User: The target is Activator of Hsp90 ATPase homologue 1/2-like C-terminal domain-containing protein, from Actinomycetes.

Target sequence: MTDDLTTIELDHFYPHPPEKVWQALTTPDLFARWLMPATGFAPVPGTEFRMRAQPMPGVGFSGKVRGIVLEAIAPKRLSMTWNDAESEIETGWVITWQLEPEGTGTRVLFSHSGFDPDDEGSQQVRAIMSKGWAGIATGLGAVAGAV

Starting minibinder: SRERRRRLRAIVDGAGGTAEGMLAALRAVNAELSDASDDEIKEGLTLAYEELARFLDRFDEENADNVGEHVPVFASLGQFFFFISFLLLRVYRR

Co-folded model of the target and the binder:
Amino acid sequence: MTDDLTTIELDHFYPHPPEKVWQALTTPDLFARWLMPATGFAPVPGTEFRMRAQPMPGVGFSGKVRGIVLEAIAPKRLSMTWNDAESEIETGWVITWQLEPEGTGTRVLFSHSGFDPDDEGSQQVRAIMSKGWAGIATGLGAVAGAV
Amino acid sequence: SRERRRRLRAIVDGAGGTAEGMLAALRAVNAELSDASDDEIKEGLTLAYEELARFLDRFDEENADNVGEHVPVFASLGQFFFFISFLLLRVYRR
Repeated sequence: MTDDLTTIELDHFYPHPPEKVWQALTTPDLFARWLMPATGFAPVPGTEFRMRAQPMPGVGFSGKVRGIVLEAIAPKRLSMTWNDAESEIETGWVITWQLEPEGTGTRVLFSHSGFDPDDEGSQQVRAIMSKGWAGIATGLGAVAGAV
Repeated sequence: SRERRRRLRAIVDGAGGTAEGMLAALRAVNAELSDASDDEIKEGLTLAYEELARFLDRFDEENADNVGEHVPVFASLGQFFFFISFLLLRVYRR
């Protein structure tokens, strides 16, 4: 087992210039299409914003995510934290998109860190989140292409 | 619990391999778990995750050339997996 159990890492090539990918990552109307609706987002370090996933009644998660932008270096790097907006318990998660020009397109090195390698529940969550991100990454490419 | 498990499998199997069918399946999973106990939610989410992950793999492969028509499906599946993730974090951290 050579996998980094603290982190999800994905590597996707998109046949679109970094500027288009950056717009898809950081424009709220576009962001809402491939990820989820957000309010208060701006690609400025320190910005706190909210996102809303579809909630399920009777379960312990509201569907609301509170994020804080950590880094925003256009058109190269966006990183942020995600927490359940209605929980005092912090996830410790950091989510990062690193954009590398490649030919006329962009290679996106995606990471999501903050998982506990020694906790079975955390590892189950890492696996589920990884699958979610794979699907999201597919949609990001389509949205970036339409910019 | 056993009956709920059967209903969840039927929902996911009934998605039919289409974008529209999968969106309907996601809504039906949400409805099925709306009155479930914590144990039923954990079991049901695991089952739903396993089936939907397999569907996503097939769907992605089969629709690689027309992703733009299916962005809402990819986003909805991603959001559902994120929802499951936050719920499981809370349950395991109890």

Model: All structures and outcomes here are computed predictions, untested by experiment.

User: What do the binder mutations L33A, F83Y, L89F and R93L do?

Model: The modelled interface deteriorates sharply. In the starting template, F83 rests on target M56, V59 and F61, and binder L89 on target W93 and V125. Enlarging both may crowd the site, but the variant cannot be placed reliably, so the cause is uncertain.

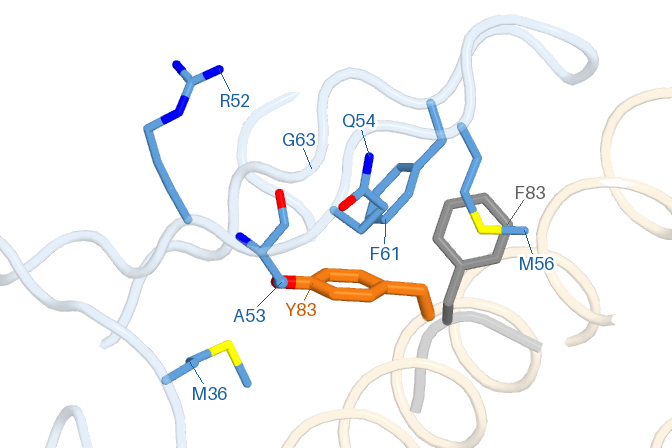
F83Y near target M56 and F61, with the old side chain gray, the new one orange and target residues blue. Each close-up shows one of several predicted models, with close polar atoms joined by dashes; the text follows the consensus of the predictions, so the two can differ.

User: And D60P, A75I, L88K and L89I?

Model: The modelled interaction gets much weaker, again with no trustworthy placement. The template's A75 meets target W34, and its L88 meets target Q124. Added bulk or charge may fit poorly there, or proline may disrupt binder helix 3.

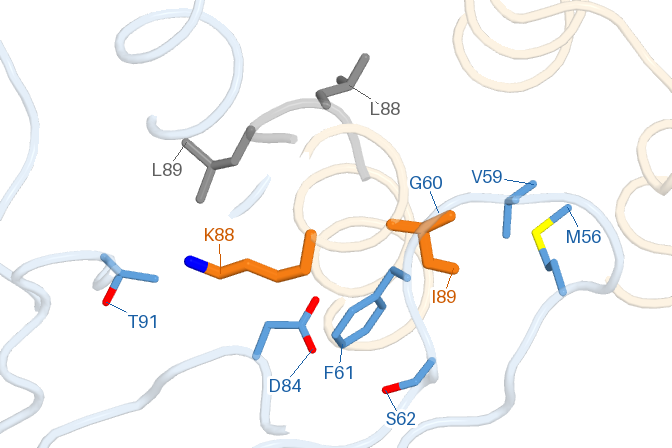
L88K and L89I, overlaid on the template's pose, with target F61, D84 and T91.

User: What about F83A alone?

Model: The modelled interaction gets much stronger, and this becomes the template. Alanine still touches target M56 and F61 but releases target V59, which now meets binder L33 and forms a backbone hydrogen bond with binder N30. Removing the ring probably lets this target loop settle against binder helix 2.

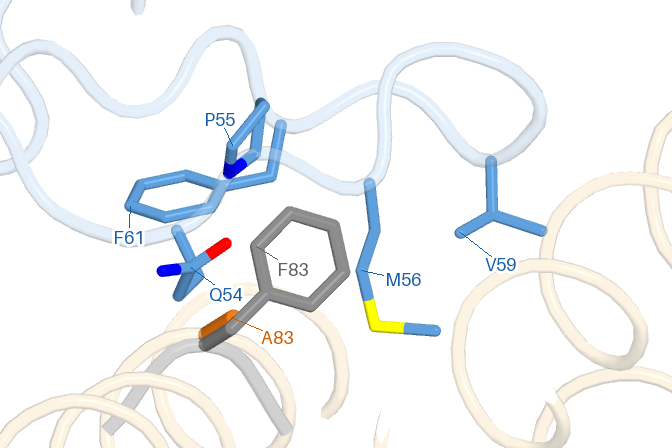
F83A beside target M56, V59 and F61.

User: How do L33M, Y49L and D57E fare?

Model: They leave the modelled interaction far weaker. Binder positions 33 and 49 keep their partners, target V59 and I128, but the salt bridge from position 57 to target K131 disappears. Glutamate preserves the charge, so side-chain length may matter, though this mutation is not isolated.

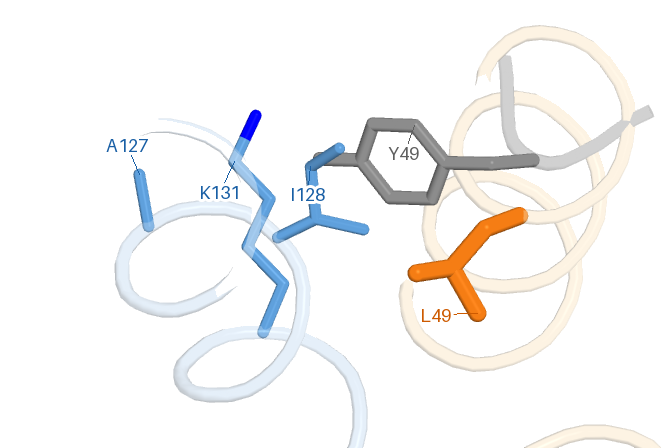
Y49L near target A127, I128 and K131.

User: What happens with F81L, F86H and Y92F?

Model: The modelled interface deteriorates greatly. Binder L81 loses target I128 and K131, while binder F92 lacks the hydroxyl that bonded to target Q124. Binder H86 gains a hydrogen bond to target W82 but leaves target V65, T91 and W93, perhaps a poor trade for nonpolar packing.

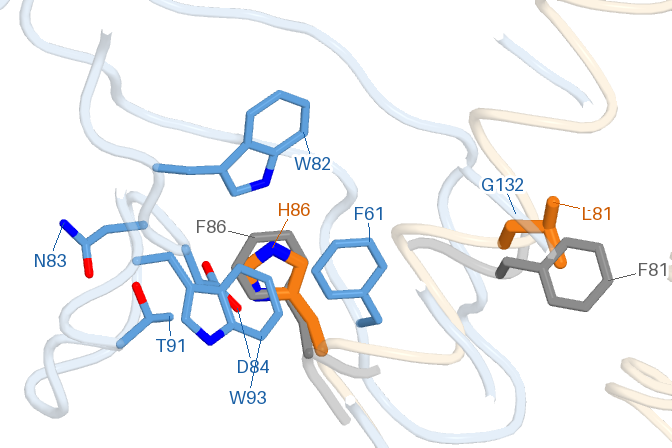
F86H and F81L with target F61, W82, W93 and G132.

User: And L26Y by itself?

Model: The modelled interaction is essentially unchanged, so the template stays. Leucine only grazes target M56, whereas tyrosine lies along target Q54, P55 and M56 and bonds to the Q54 backbone. Losses elsewhere, including binder Q79's bond to that backbone, may cancel the gain.

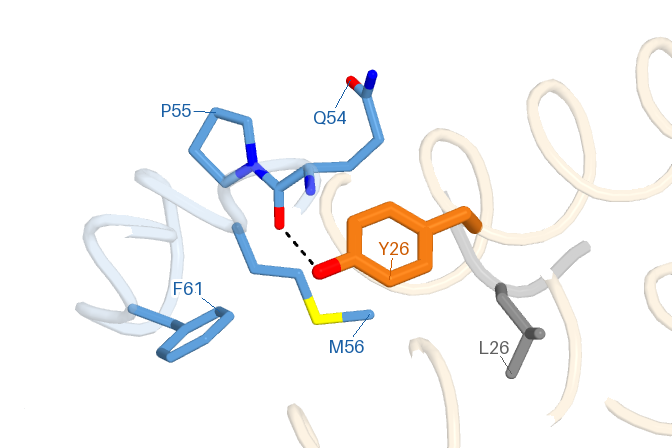
L26Y beside target Q54, P55 and M56.

User: What comes of L33G, F81W and L89I?

Model: A much weaker modelled interaction, even though binder W81 adds a hydrogen bond to the backbone of target I128. Binder G33 scarcely reaches target V59, and binder Q79 loses its bond to target L35. Glycine may also loosen helix 2.

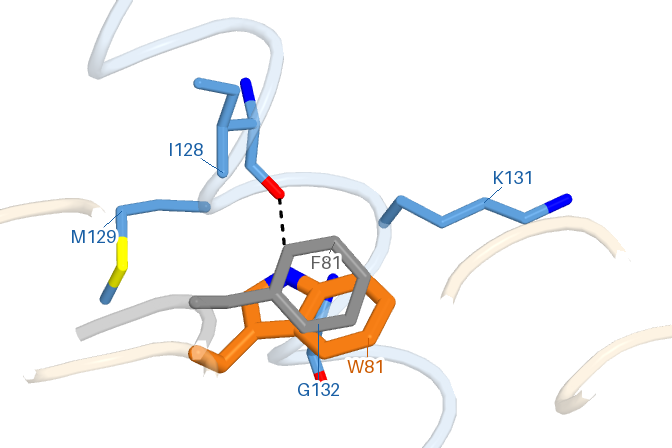
F81W with target I128, M129, K131 and G132.

User: How about T46S, D57Q and F82G?

Model: The modelled interface deteriorates severely, and the binder shifts. Its F82 fills a hydrophobic pocket that includes target M36, M129, W133 and I136, which glycine cannot do. The hydrogen bond to target Q124 and salt bridge to target K131 also vanish, so all three mutations may contribute.

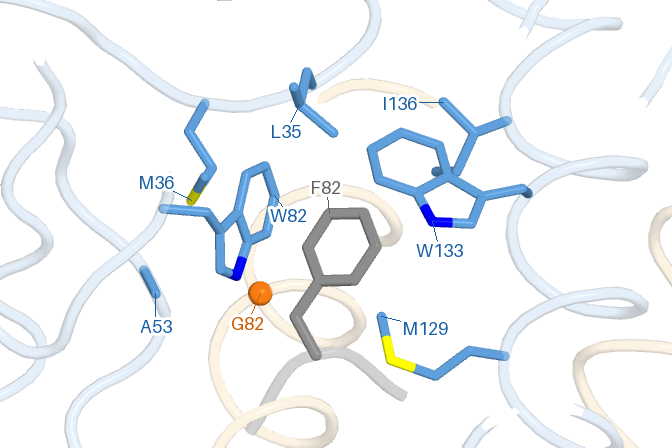
F82G amid target M36, W82, M129, W133 and I136.

User: What does N30M do?

Model: The modelled interaction gets weaker. Methionine keeps the contact with target M56 but cannot reproduce asparagine's hydrogen bonds to the backbone of target G58 and V59. This loop appears to prefer a polar partner here.

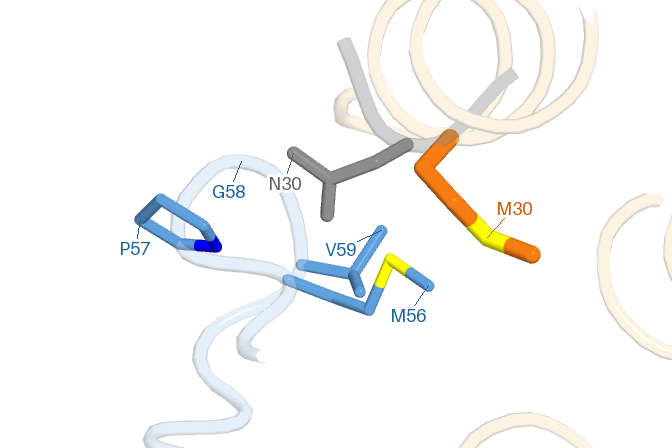
N30M beside target M56, G58 and V59.

User: And F81H, S85A and L89M?

Model: The modelled interface improves, making this variant the template. Each position keeps its target partners: I128, K131 and G132 for position 81, M129 for 85, and T91 and W93 for 89. Alanine favors helices and suits a nonpolar neighbor, but the contacts do not clearly explain the gain.

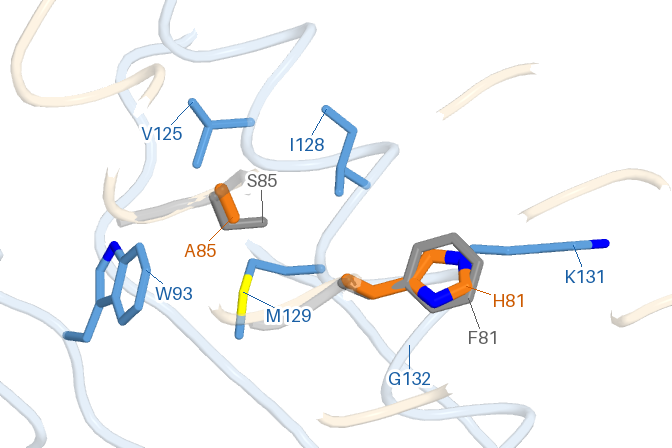
F81H and S85A with target I128, M129, K131 and G132.

User: What follows from L33F, D57L, F74L and Q79A?

Model: The modelled interaction becomes far weaker. Binder L57 touches target K131 but cannot pair with its charge, binder L74 loses target T138, and binder A79 drops the hydrogen bond to the backbone of target L35. New nonpolar contacts elsewhere apparently fail to compensate.

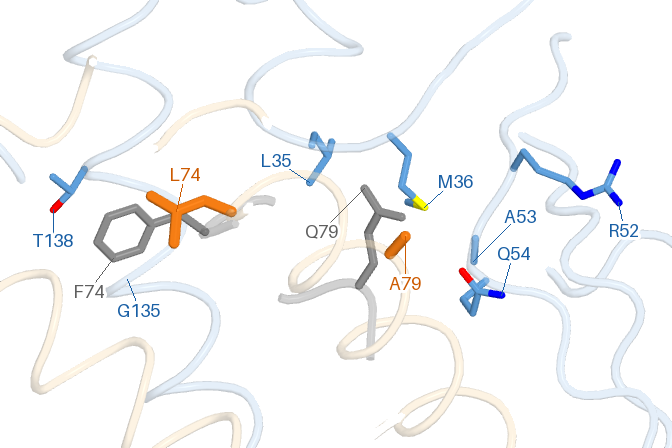
Q79A and F74L with target L35, Q54 and T138.

User: How do L26Y, D60R, F80M and M89W fare?

Model: They strengthen the modelled interaction, and all four enter the template. Binder W89 retains target T91 and W93 and spreads onto target E90 and V125. Binder R60 hydrogen-bonds to target T138, which aspartate hardly reached. Binder Y26 bonds to the backbone of target P55 and covers target M56, which binder M80 gives up. L26Y alone was neutral earlier, so the gain may depend on the other mutations.

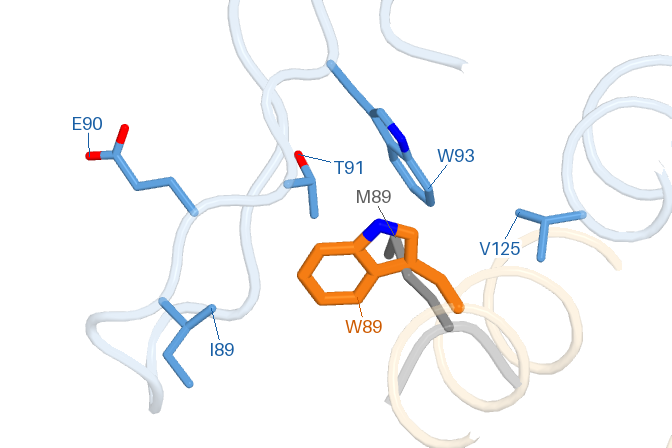
M89W near target E90, T91, W93 and V125.

User: What about T46Q, F74T, A75Q and H81W?

Model: The modelled interface deteriorates markedly. Binder Q46 loses the hydrogen bond to target Q124, and binder T74 no longer holds target T138. Binder Q75 and W81 add bonds to the target backbone at A32 and I128, but their bulk may be hard to accommodate.

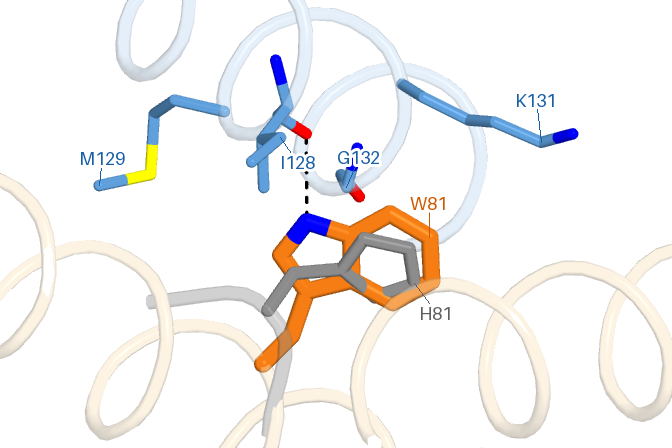
H81W beside target I128, K131 and G132.

User: And Y49I, A53R and A85F?

Model: Here the modelled interaction gets much weaker. Binder F85 reaches target G132, W133 and I136, but binder I49 largely loses tyrosine's contacts with target I128 and K131. The salt bridge from binder D57 also breaks, possibly because binder R53 puts a positive charge beside target K131.

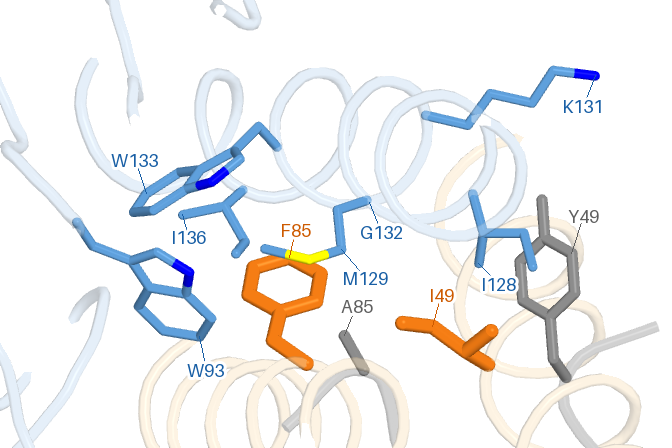
A85F and Y49I with target I128, K131, W133 and I136.

User: What do Y49F, H81R and A85V do?

Model: The modelled interface deteriorates sharply. Binder F49 keeps tyrosine's partners, but binder R81 and V85 both lose target I128. Target K131 loses its contact with position 81 and its salt bridge to binder D57, perhaps disturbed by the arginine's charge.

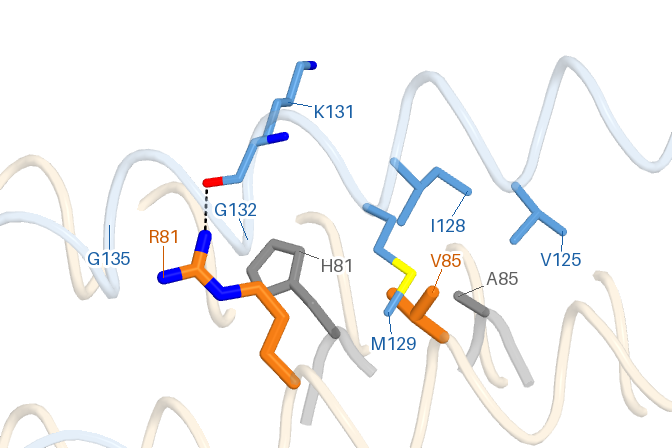
H81R and A85V near target I128, M129, K131 and G132.

User: Which design is best overall, and what does this target want?

Model: The best carries L26Y, D60R, F80M, F81H, F83A, S85A and L89W relative to the start, and its modelled interaction is far stronger.

Its sequence: SRERRRRLRAIVDGAGGTAEGMLAAYRAVNAELSDASDDEIKEGLTLAYEELARFLDRFREENADNVGEHVPVFASLGQMHFAIAFLLWRVYRR

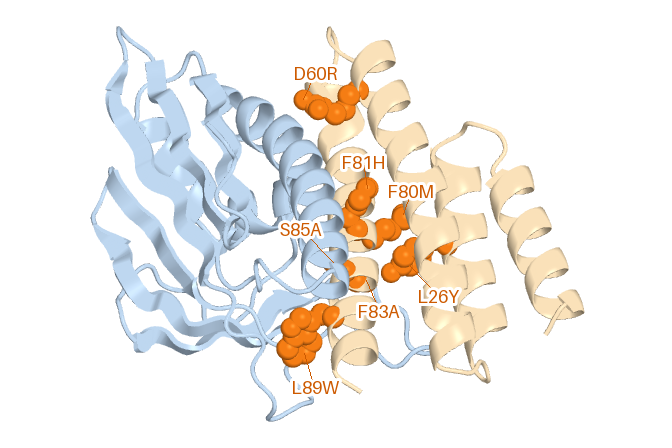
The final complex, with the target pale blue, the binder pale orange and side chains that differ from the start as orange spheres.

The predictions favor an interface centered on binder helix 4, with aromatics at F82 for the pocket around target W133, at F86 for target F61 and W93, and at W89 for target T91 and V125. Between them, binder positions 83 and 85 do best small, with the clearest evidence for A83. The rings of binder Y49 and F74 cover target I128 and T138.

Around this core, the predictions favor polar partners: binder N30 and Q79 for the target backbone, binder T46 and Y92 for target Q124, binder R60 for target T138, and binder D57 for target K131.

In the binder, they disfavor a ring at 83 and methionine at 30. Less certainly, since these mutations come in groups, they also disfavor glycine or proline within the helices, tryptophan at 81, replacing D57, and arginine at 53 or 81, close to target K131.